The target, a DNA-binding MarR family transcriptional regulator from Pseudomonadota: MSSIQAPEENLGVLVRQVRDGLFHLFERKLASSGLELNLSQYLVLKRLAYHGAQTATELARAIDHDAGAMTRLLDKLEEKGYLRRQPHQEDRRALQITLTEAGLALWTTMRSCGDDSMGQALVDLSAEEQETLISLLKRVRNSLENAQ

The starting design, a 94-residue minibinder: MTEEEKEKMKKKLLKRFIKAQEILDDIKKKIKENGNNNEFFRRMFEIIKKIFFKLAAEFIKLLASPDVSDEEFYEVKRKLAILEILIKILLKQQ

Computed backbone of the complex, before any changes:
Amino acid sequence: MSSIQAPEENLGVLVRQVRDGLFHLFERKLASSGLELNLSQYLVLKRLAYHGAQTATELARAIDHDAGAMTRLLDKLEEKGYLRRQPHQEDRRALQITLTEAGLALWTTMRSCGDDSMGQALVDLSAEEQETLISLLKRVRNSLENAQ
Amino acid sequence: MTEEEKEKMKKKLLKRFIKAQEILDDIKKKIKENGNNNEFFRRMFEIIKKIFFKLAAEFIKLLASPDVSDEEFYEVKRKLAILEILIKILLKQQ
């Protein structure tokens, strides 16, 4: 029975469904206050918040987007006032993308909203089950990182 | 206000906003860890979170807008001050 389905496809489907479901719940919470973002915009803001200034190429690679799609995404976020492009002080060949004050405030709100959404998603799991799930996912992530 | 004064105020308000969010996040963590918090405290917390979330949207729009009036800055500052008071009241209920 299990050998008919590739384990990778079963895990991939579940991970994608959980990720998408979490984002839809998160998106609804944001929309109730008039804040609207798609998943790609969220991932860009998250990347900038945790890693600081990035080039468009670094962002495209980090969230697996093609360069054209990334350029349009960044233009939209800059139009909304959440990020800015500026010359890199130590690398003259590249423009650095950073969060604005509005972008940082938005990320702060999104982080809390994401935590609330995660809490709702895990509501039927005991604290012990939640810890086990996190531990197992970390082991899978580490195996993937080591294979690179 | 001058543009320089507005920038200074934006930075001050942002620091206060982030601190308020961090306090609310810490309270949420403590409620989850304890499991048996009284009902009144938990309901106060949820109400304060909703107030903060609405303020956050206003503040984000203010920070992203190039032509915000002095009155708009003052209103957000006042609302944040009220929220900070509500958080202090909540913390005394622990």

The site was a mostly helical patch of the target running from Glu101 to Asp116, flanked by Ser33, Leu35 and Tyr82. The binder lay against it with its first two helices. All structures and outcomes here are computed predictions, with no experimental check.

The first step changed the binder's phenylalanine 59 to leucine, which appeared to improve predicted binding. Phe59, on the second helix, had rested on the target's Ala105, while the leucine made no lasting contact. The binder's Phe53 also traded the target's Lys29 and Ser33 for Ser112 and Cys113, so the smaller side chain may have let the helix settle differently. This became the working design.

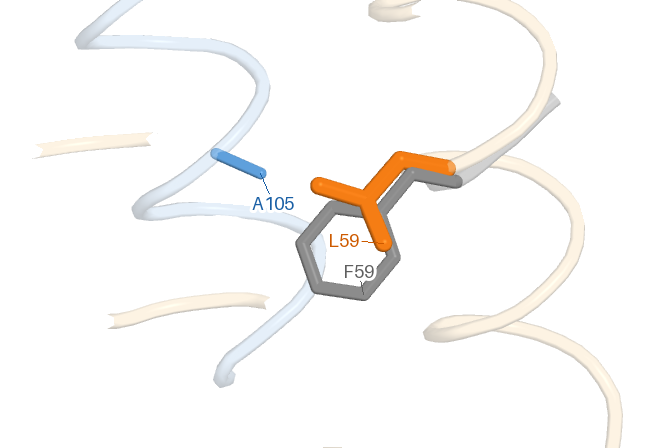
Phenylalanine 59 to leucine beside the target's Ala105, with the old side chain gray, the new one orange and target residues blue. Throughout, dashed lines are the polar contacts of just the one model drawn; only those that persist from model to model count as bonds in the text.

Next came lysine 11 to asparagine, phenylalanine 53 to lysine and alanine 56 to threonine. Predicted binding deteriorated sharply, and the binder could no longer be placed reliably. Lys11 had only grazed the target's Glu101, but Phe53 had covered its Thr109, Ser112 and Cys113, and Ala56 had sat against Thr109. Replacing a packed ring with a charge was a plausible cause, though crowding at position 56 could also have contributed.

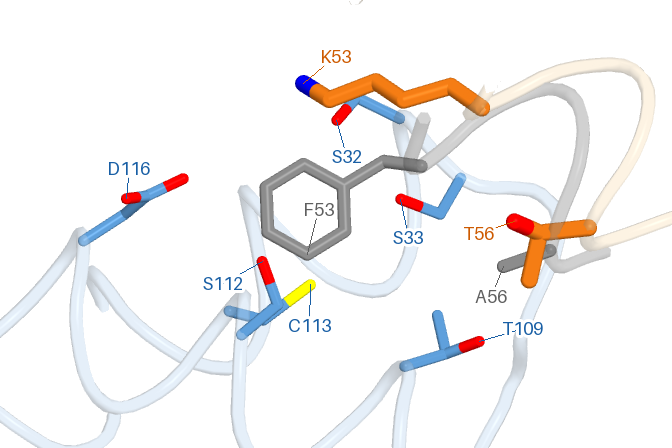
Phenylalanine 53 to lysine and alanine 56 to threonine, near the target's Thr109, Ser112 and Cys113.

A variant with phenylalanine 17 to histidine and isoleucine 60 to valine was predicted to fall far below the working design. Phe17, on the first helix, had lain across the target's Ala105 and Thr108, whereas the more polar histidine only brushed Thr108 and Thr109. Val60 kept the isoleucine's contacts with the target's Leu35, Tyr82, Ala105 and Leu106, making the histidine the likelier cause.

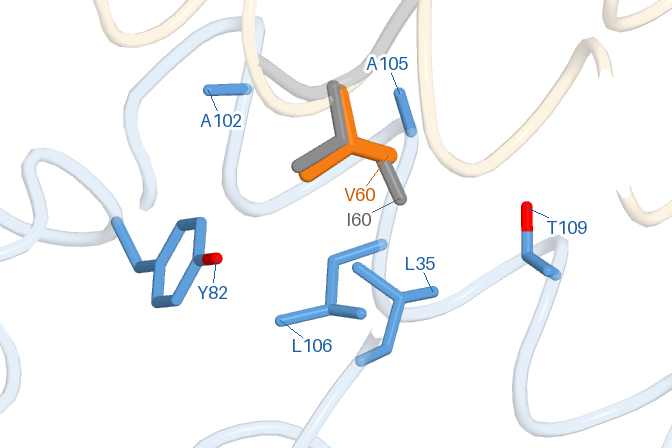
Isoleucine 60 to valine among the target's Leu35, Tyr82, Ala105 and Leu106.

Changing lysine 28 to arginine, glutamate 33 to arginine and isoleucine 60 to valine appeared to strengthen binding in the prediction. Lys28 had hydrogen-bonded to the backbone of the target's Asp115, while arginine lay against that residue and formed a salt bridge with it. The binder's position 33 stayed clear of the target, and Val60 again filled the same hydrophobic patch. The charge pair was an attractive explanation, but it was not tested alone. All three mutations joined the working design.

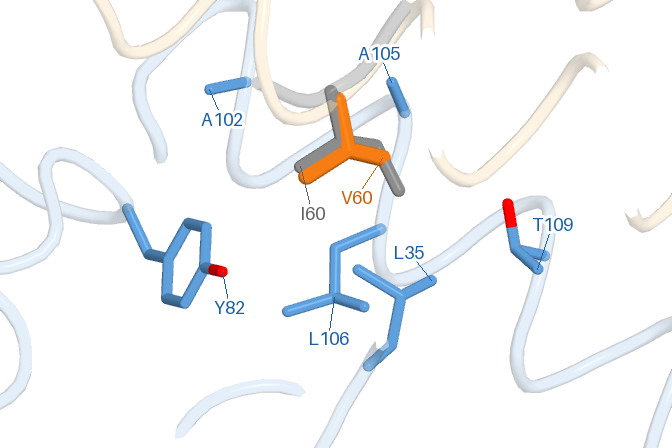
Isoleucine 60 to valine, with the target's Leu35, Tyr82, Ala105 and Leu106 around it.

After isoleucine 82 to threonine, predicted binding remained comparable. Neither side chain at this position on the binder's third helix made steady contact with the target, and the mutation was not kept.

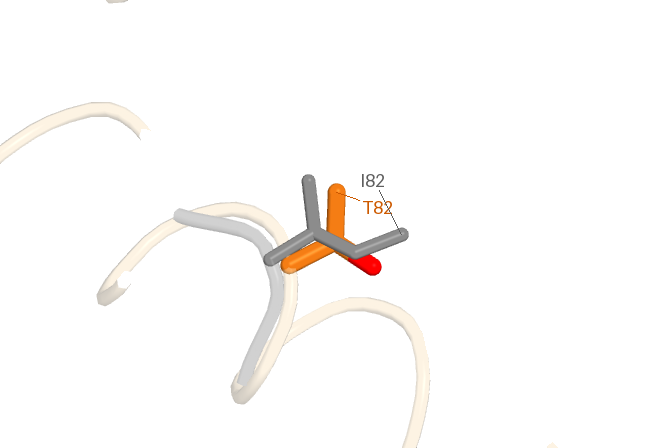
Isoleucine 82 to threonine, with no target residue near enough to draw.

The variant with glutamine 21 to tyrosine and alanine 56 to glycine was predicted to outperform the working design. Gln21 had touched the target's Thr108 and hydrogen-bonded to Ser112. Tyrosine, a broad ring tipped with a hydroxyl, lay across Thr108, Arg111 and Ser112 and hydrogen-bonded to Arg111 and Asp115. Gly56 largely gave up the alanine's contact with the target's Thr109, while the binder's Leu59 now reached the target's Ala105. The tyrosine looked like the main contributor, and both mutations were carried forward.

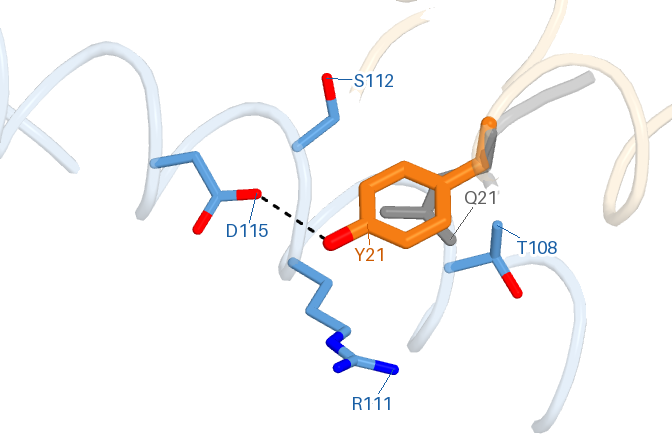
Glutamine 21 to tyrosine beside the target's Thr108, Arg111, Ser112 and Asp115.

Leucine 63 to histidine appeared to impair predicted binding severely. Leu63 had nestled against the target's Glu101 and Ala102, and histidine kept only Ala102. The first helix's contacts shifted too, with the binder's Lys11 losing a salt bridge to Glu101. This single mutation suggested that a polar ring was a poor substitute for a branched, nonpolar side chain here.

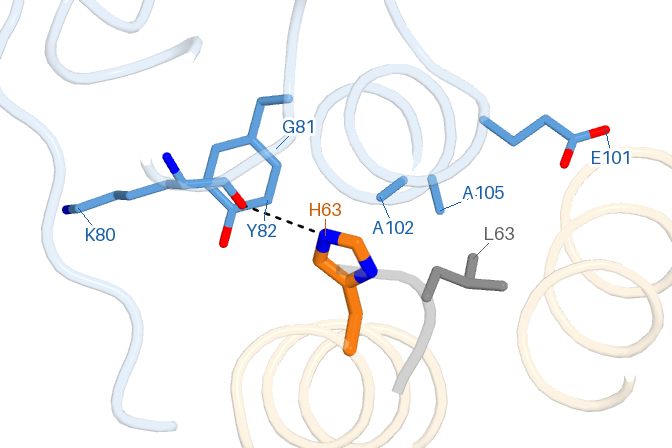
Leucine 63 to histidine near the target's Tyr82, Glu101 and Ala102.

Predicted binding weakened after phenylalanine 17 to histidine and tyrosine 21 to glutamine. His17 still met the target's Thr108, as Phe17 had. Gln21 also held on to Thr108, but lost the tyrosine's packing on Arg111 and Ser112 and its hydrogen bonds to Arg111 and Asp115. That supported a role for the tyrosine, although the histidine may have shared the blame.

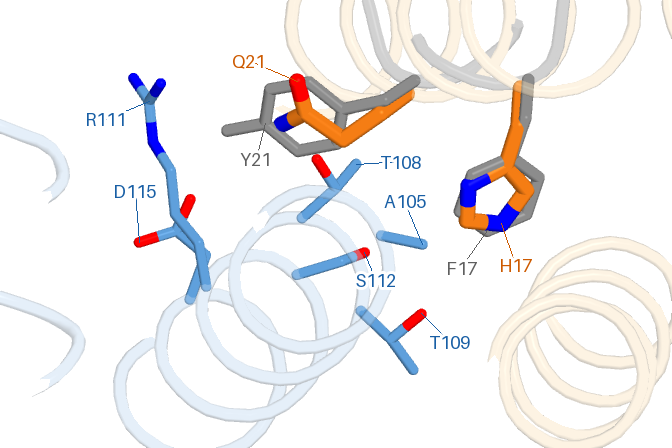
Tyrosine 21 to glutamine and phenylalanine 17 to histidine, along the target's Thr108, Arg111, Ser112 and Asp115.

The variant combining alanine 57 to arginine, valine 60 to leucine and leucine 63 to methionine underperformed the working design by a wide predicted margin. Ala57 had tucked against the target's Ser33 and Leu35, and arginine replaced that packing with a hydrogen bond to the Ser33 backbone. Leu60 kept the target's Ala105 and Leu106 but lost Leu35 and Tyr82, while Met63 had no stable partner. Together, the longer or differently branched side chains seemed to spoil a close fit.

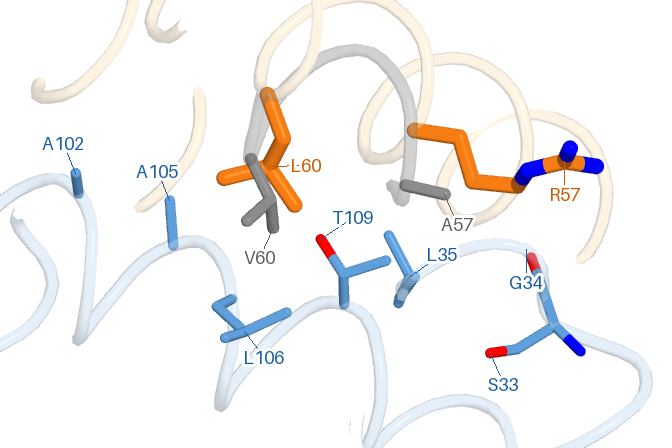
Valine 60 to leucine and alanine 57 to arginine, near the target's Ser33, Leu35, Ala105 and Leu106.

Glutamate 22 to asparagine, lysine 32 to valine and lysine 54 to asparagine appeared to have little effect on predicted binding. The binder's position 22 stayed out of contact, and its position 32 only skimmed the target around Gln130. Asn54 turned a faint contact with the target's Ser33 into a hydrogen bond, perhaps worth little at an edge where water can compete. The working design stayed as it was.

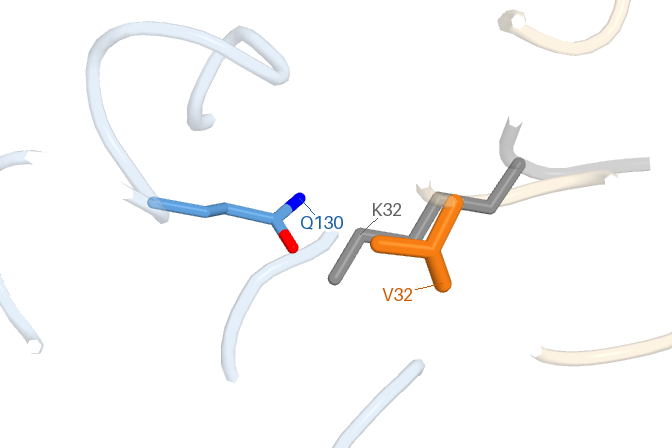
Lysine 32 to valine near the target's Gln130.

With leucine 14 to aspartate, tyrosine 21 to serine and lysine 32 to arginine, predicted binding deteriorated steeply and no dependable binding position emerged. Leu14 had packed against the target's Glu101, Leu104 and Ala105, so aspartate would put a negative charge beside both an acid and nonpolar side chains. Serine was probably too short to replace the ring and hydrogen bonds of Tyr21. Either seemed a likelier cause than the change at the peripheral position 32.

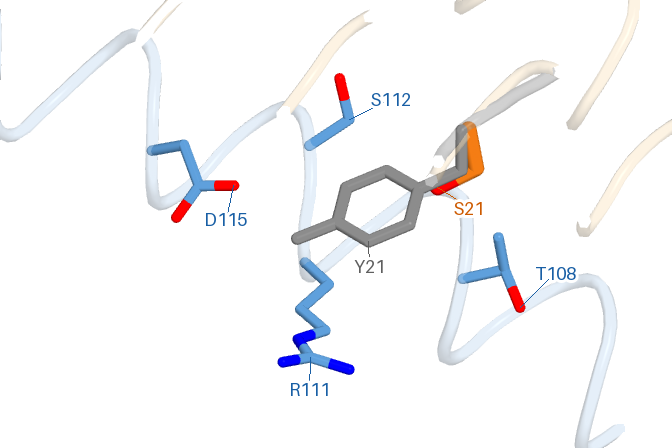
Tyrosine 21 to serine, with the variant laid onto the earlier design's pose beside the target's Thr108, Arg111, Ser112 and Asp115.

The lysine 54 to glutamine variant paralleled the working design in predicted binding. Both side chains made only glancing contact with the target's Ser33, and the lysine was retained.

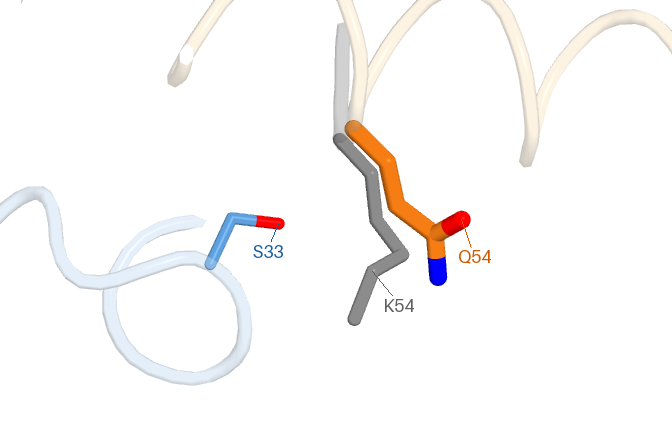
Lysine 54 to glutamine beside the target's Ser33.

Phenylalanine 17 to histidine, paired with phenylalanine 52 to tryptophan, appeared to impair predicted binding. His17 lost the target's Thr108 and only grazed Thr109. Phe52 had rested on the target's Ser112, and the larger tryptophan spread onto Thr108 and Thr109 as well, while the binder's Phe53 slipped off Ser112 and Asp116. Every variant containing His17 had now fared worse, though it was never tried alone.

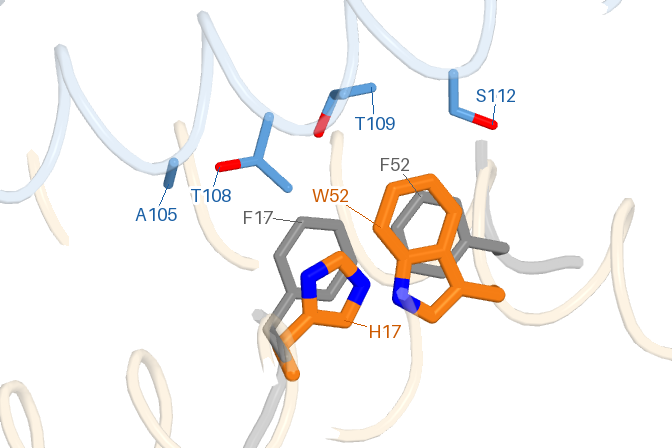
Phenylalanine 52 to tryptophan and phenylalanine 17 to histidine, near the target's Thr108, Thr109 and Ser112.

Predicted binding declined after arginine 28 to asparagine, phenylalanine 53 to tyrosine and leucine 59 to tyrosine. The short, neutral Asn28 lost the salt bridge to the target's Asp115, and the bridges from the binder's Lys11 and Lys49 to the target's Glu101 and Asp116 also disappeared. Tyr53 kept the phenylalanine's packing and added a hydrogen bond to Asp116. Tyr59 still touched the target's Ala105, but restored a ring where leucine had earlier done better. Both that bulk and the lost charge pairs may have mattered.

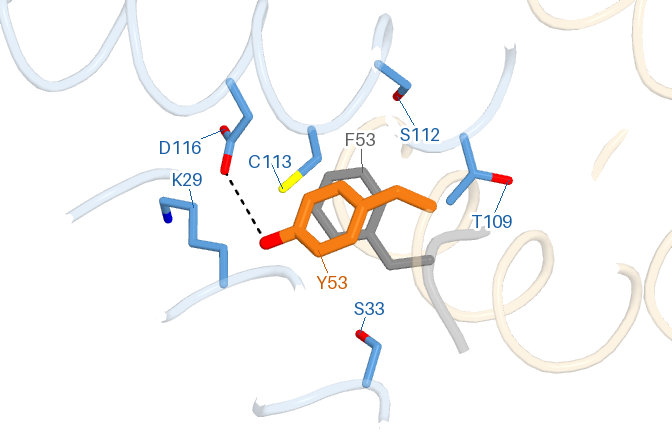
Phenylalanine 53 to tyrosine near the target's Ser112, Cys113 and Asp116.

The variant with leucine 14 to phenylalanine and phenylalanine 53 to tyrosine was predicted to bind about as well as the working design. Phe14 covered the target's Glu101, Leu104 and Ala105, just as leucine had. Tyr53 again hydrogen-bonded to the target's Asp116 and also reached Thr109. Both rings seemed tolerated, which pointed to positions 28 and 59 as the source of the previous decline. Neither mutation was kept.

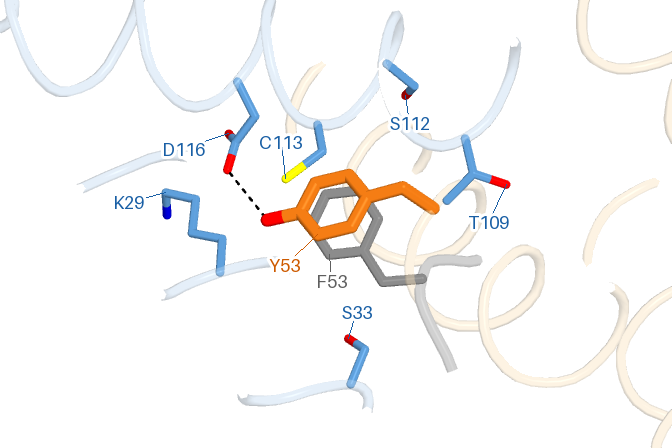
Phenylalanine 53 to tyrosine among the target's Thr109, Ser112, Cys113 and Asp116.

The best design overall carried Tyr21, Arg28, Arg33, Gly56, Leu59 and Val60. It was predicted to bind far better than the starting design, with a confidently modelled interface.

Its sequence: MTEEEKEKMKKKLLKRFIKAYEILDDIRKKIKRNGNNNEFFRRMFEIIKKIFFKLGAELVKLLASPDVSDEEFYEVKRKLAILEILIKILLKQQ

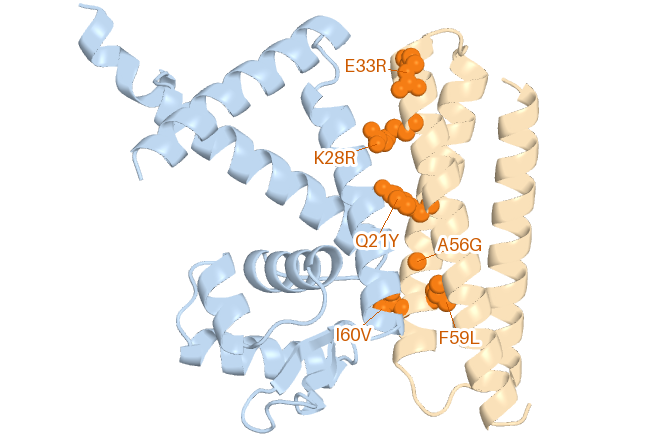
The final complex, with the target pale blue, the binder pale orange and the side chains that differ from the start as orange spheres.

For this target, the predictions favored a close nonpolar fit around its Leu35, Tyr82 and the stretch from Glu101 to Leu106. On the binder, that meant leucine or phenylalanine at 14, a small alanine at 57, valine or isoleucine at 60, and leucine at 59 and 63. Further along the target's helix, from Thr108 to Asp116, they favored aromatic side chains: phenylalanine at binder position 17, tyrosine at 21 for both packing and hydrogen bonds, and phenylalanine or tyrosine at 53. The binder's Lys11, Arg28 and Lys49 supplied positive partners for the target's Glu101, Asp115 and Asp116, while binder positions 22, 32, 54 and 82 seemed to matter little.

The clearest thing to avoid was histidine at binder position 63. Judging from combined mutations, the predictions also disfavored histidine at 17, charges at 14 or 53, smaller side chains at 21 or 28, and reshaping the snug group at 57, 60 and 63.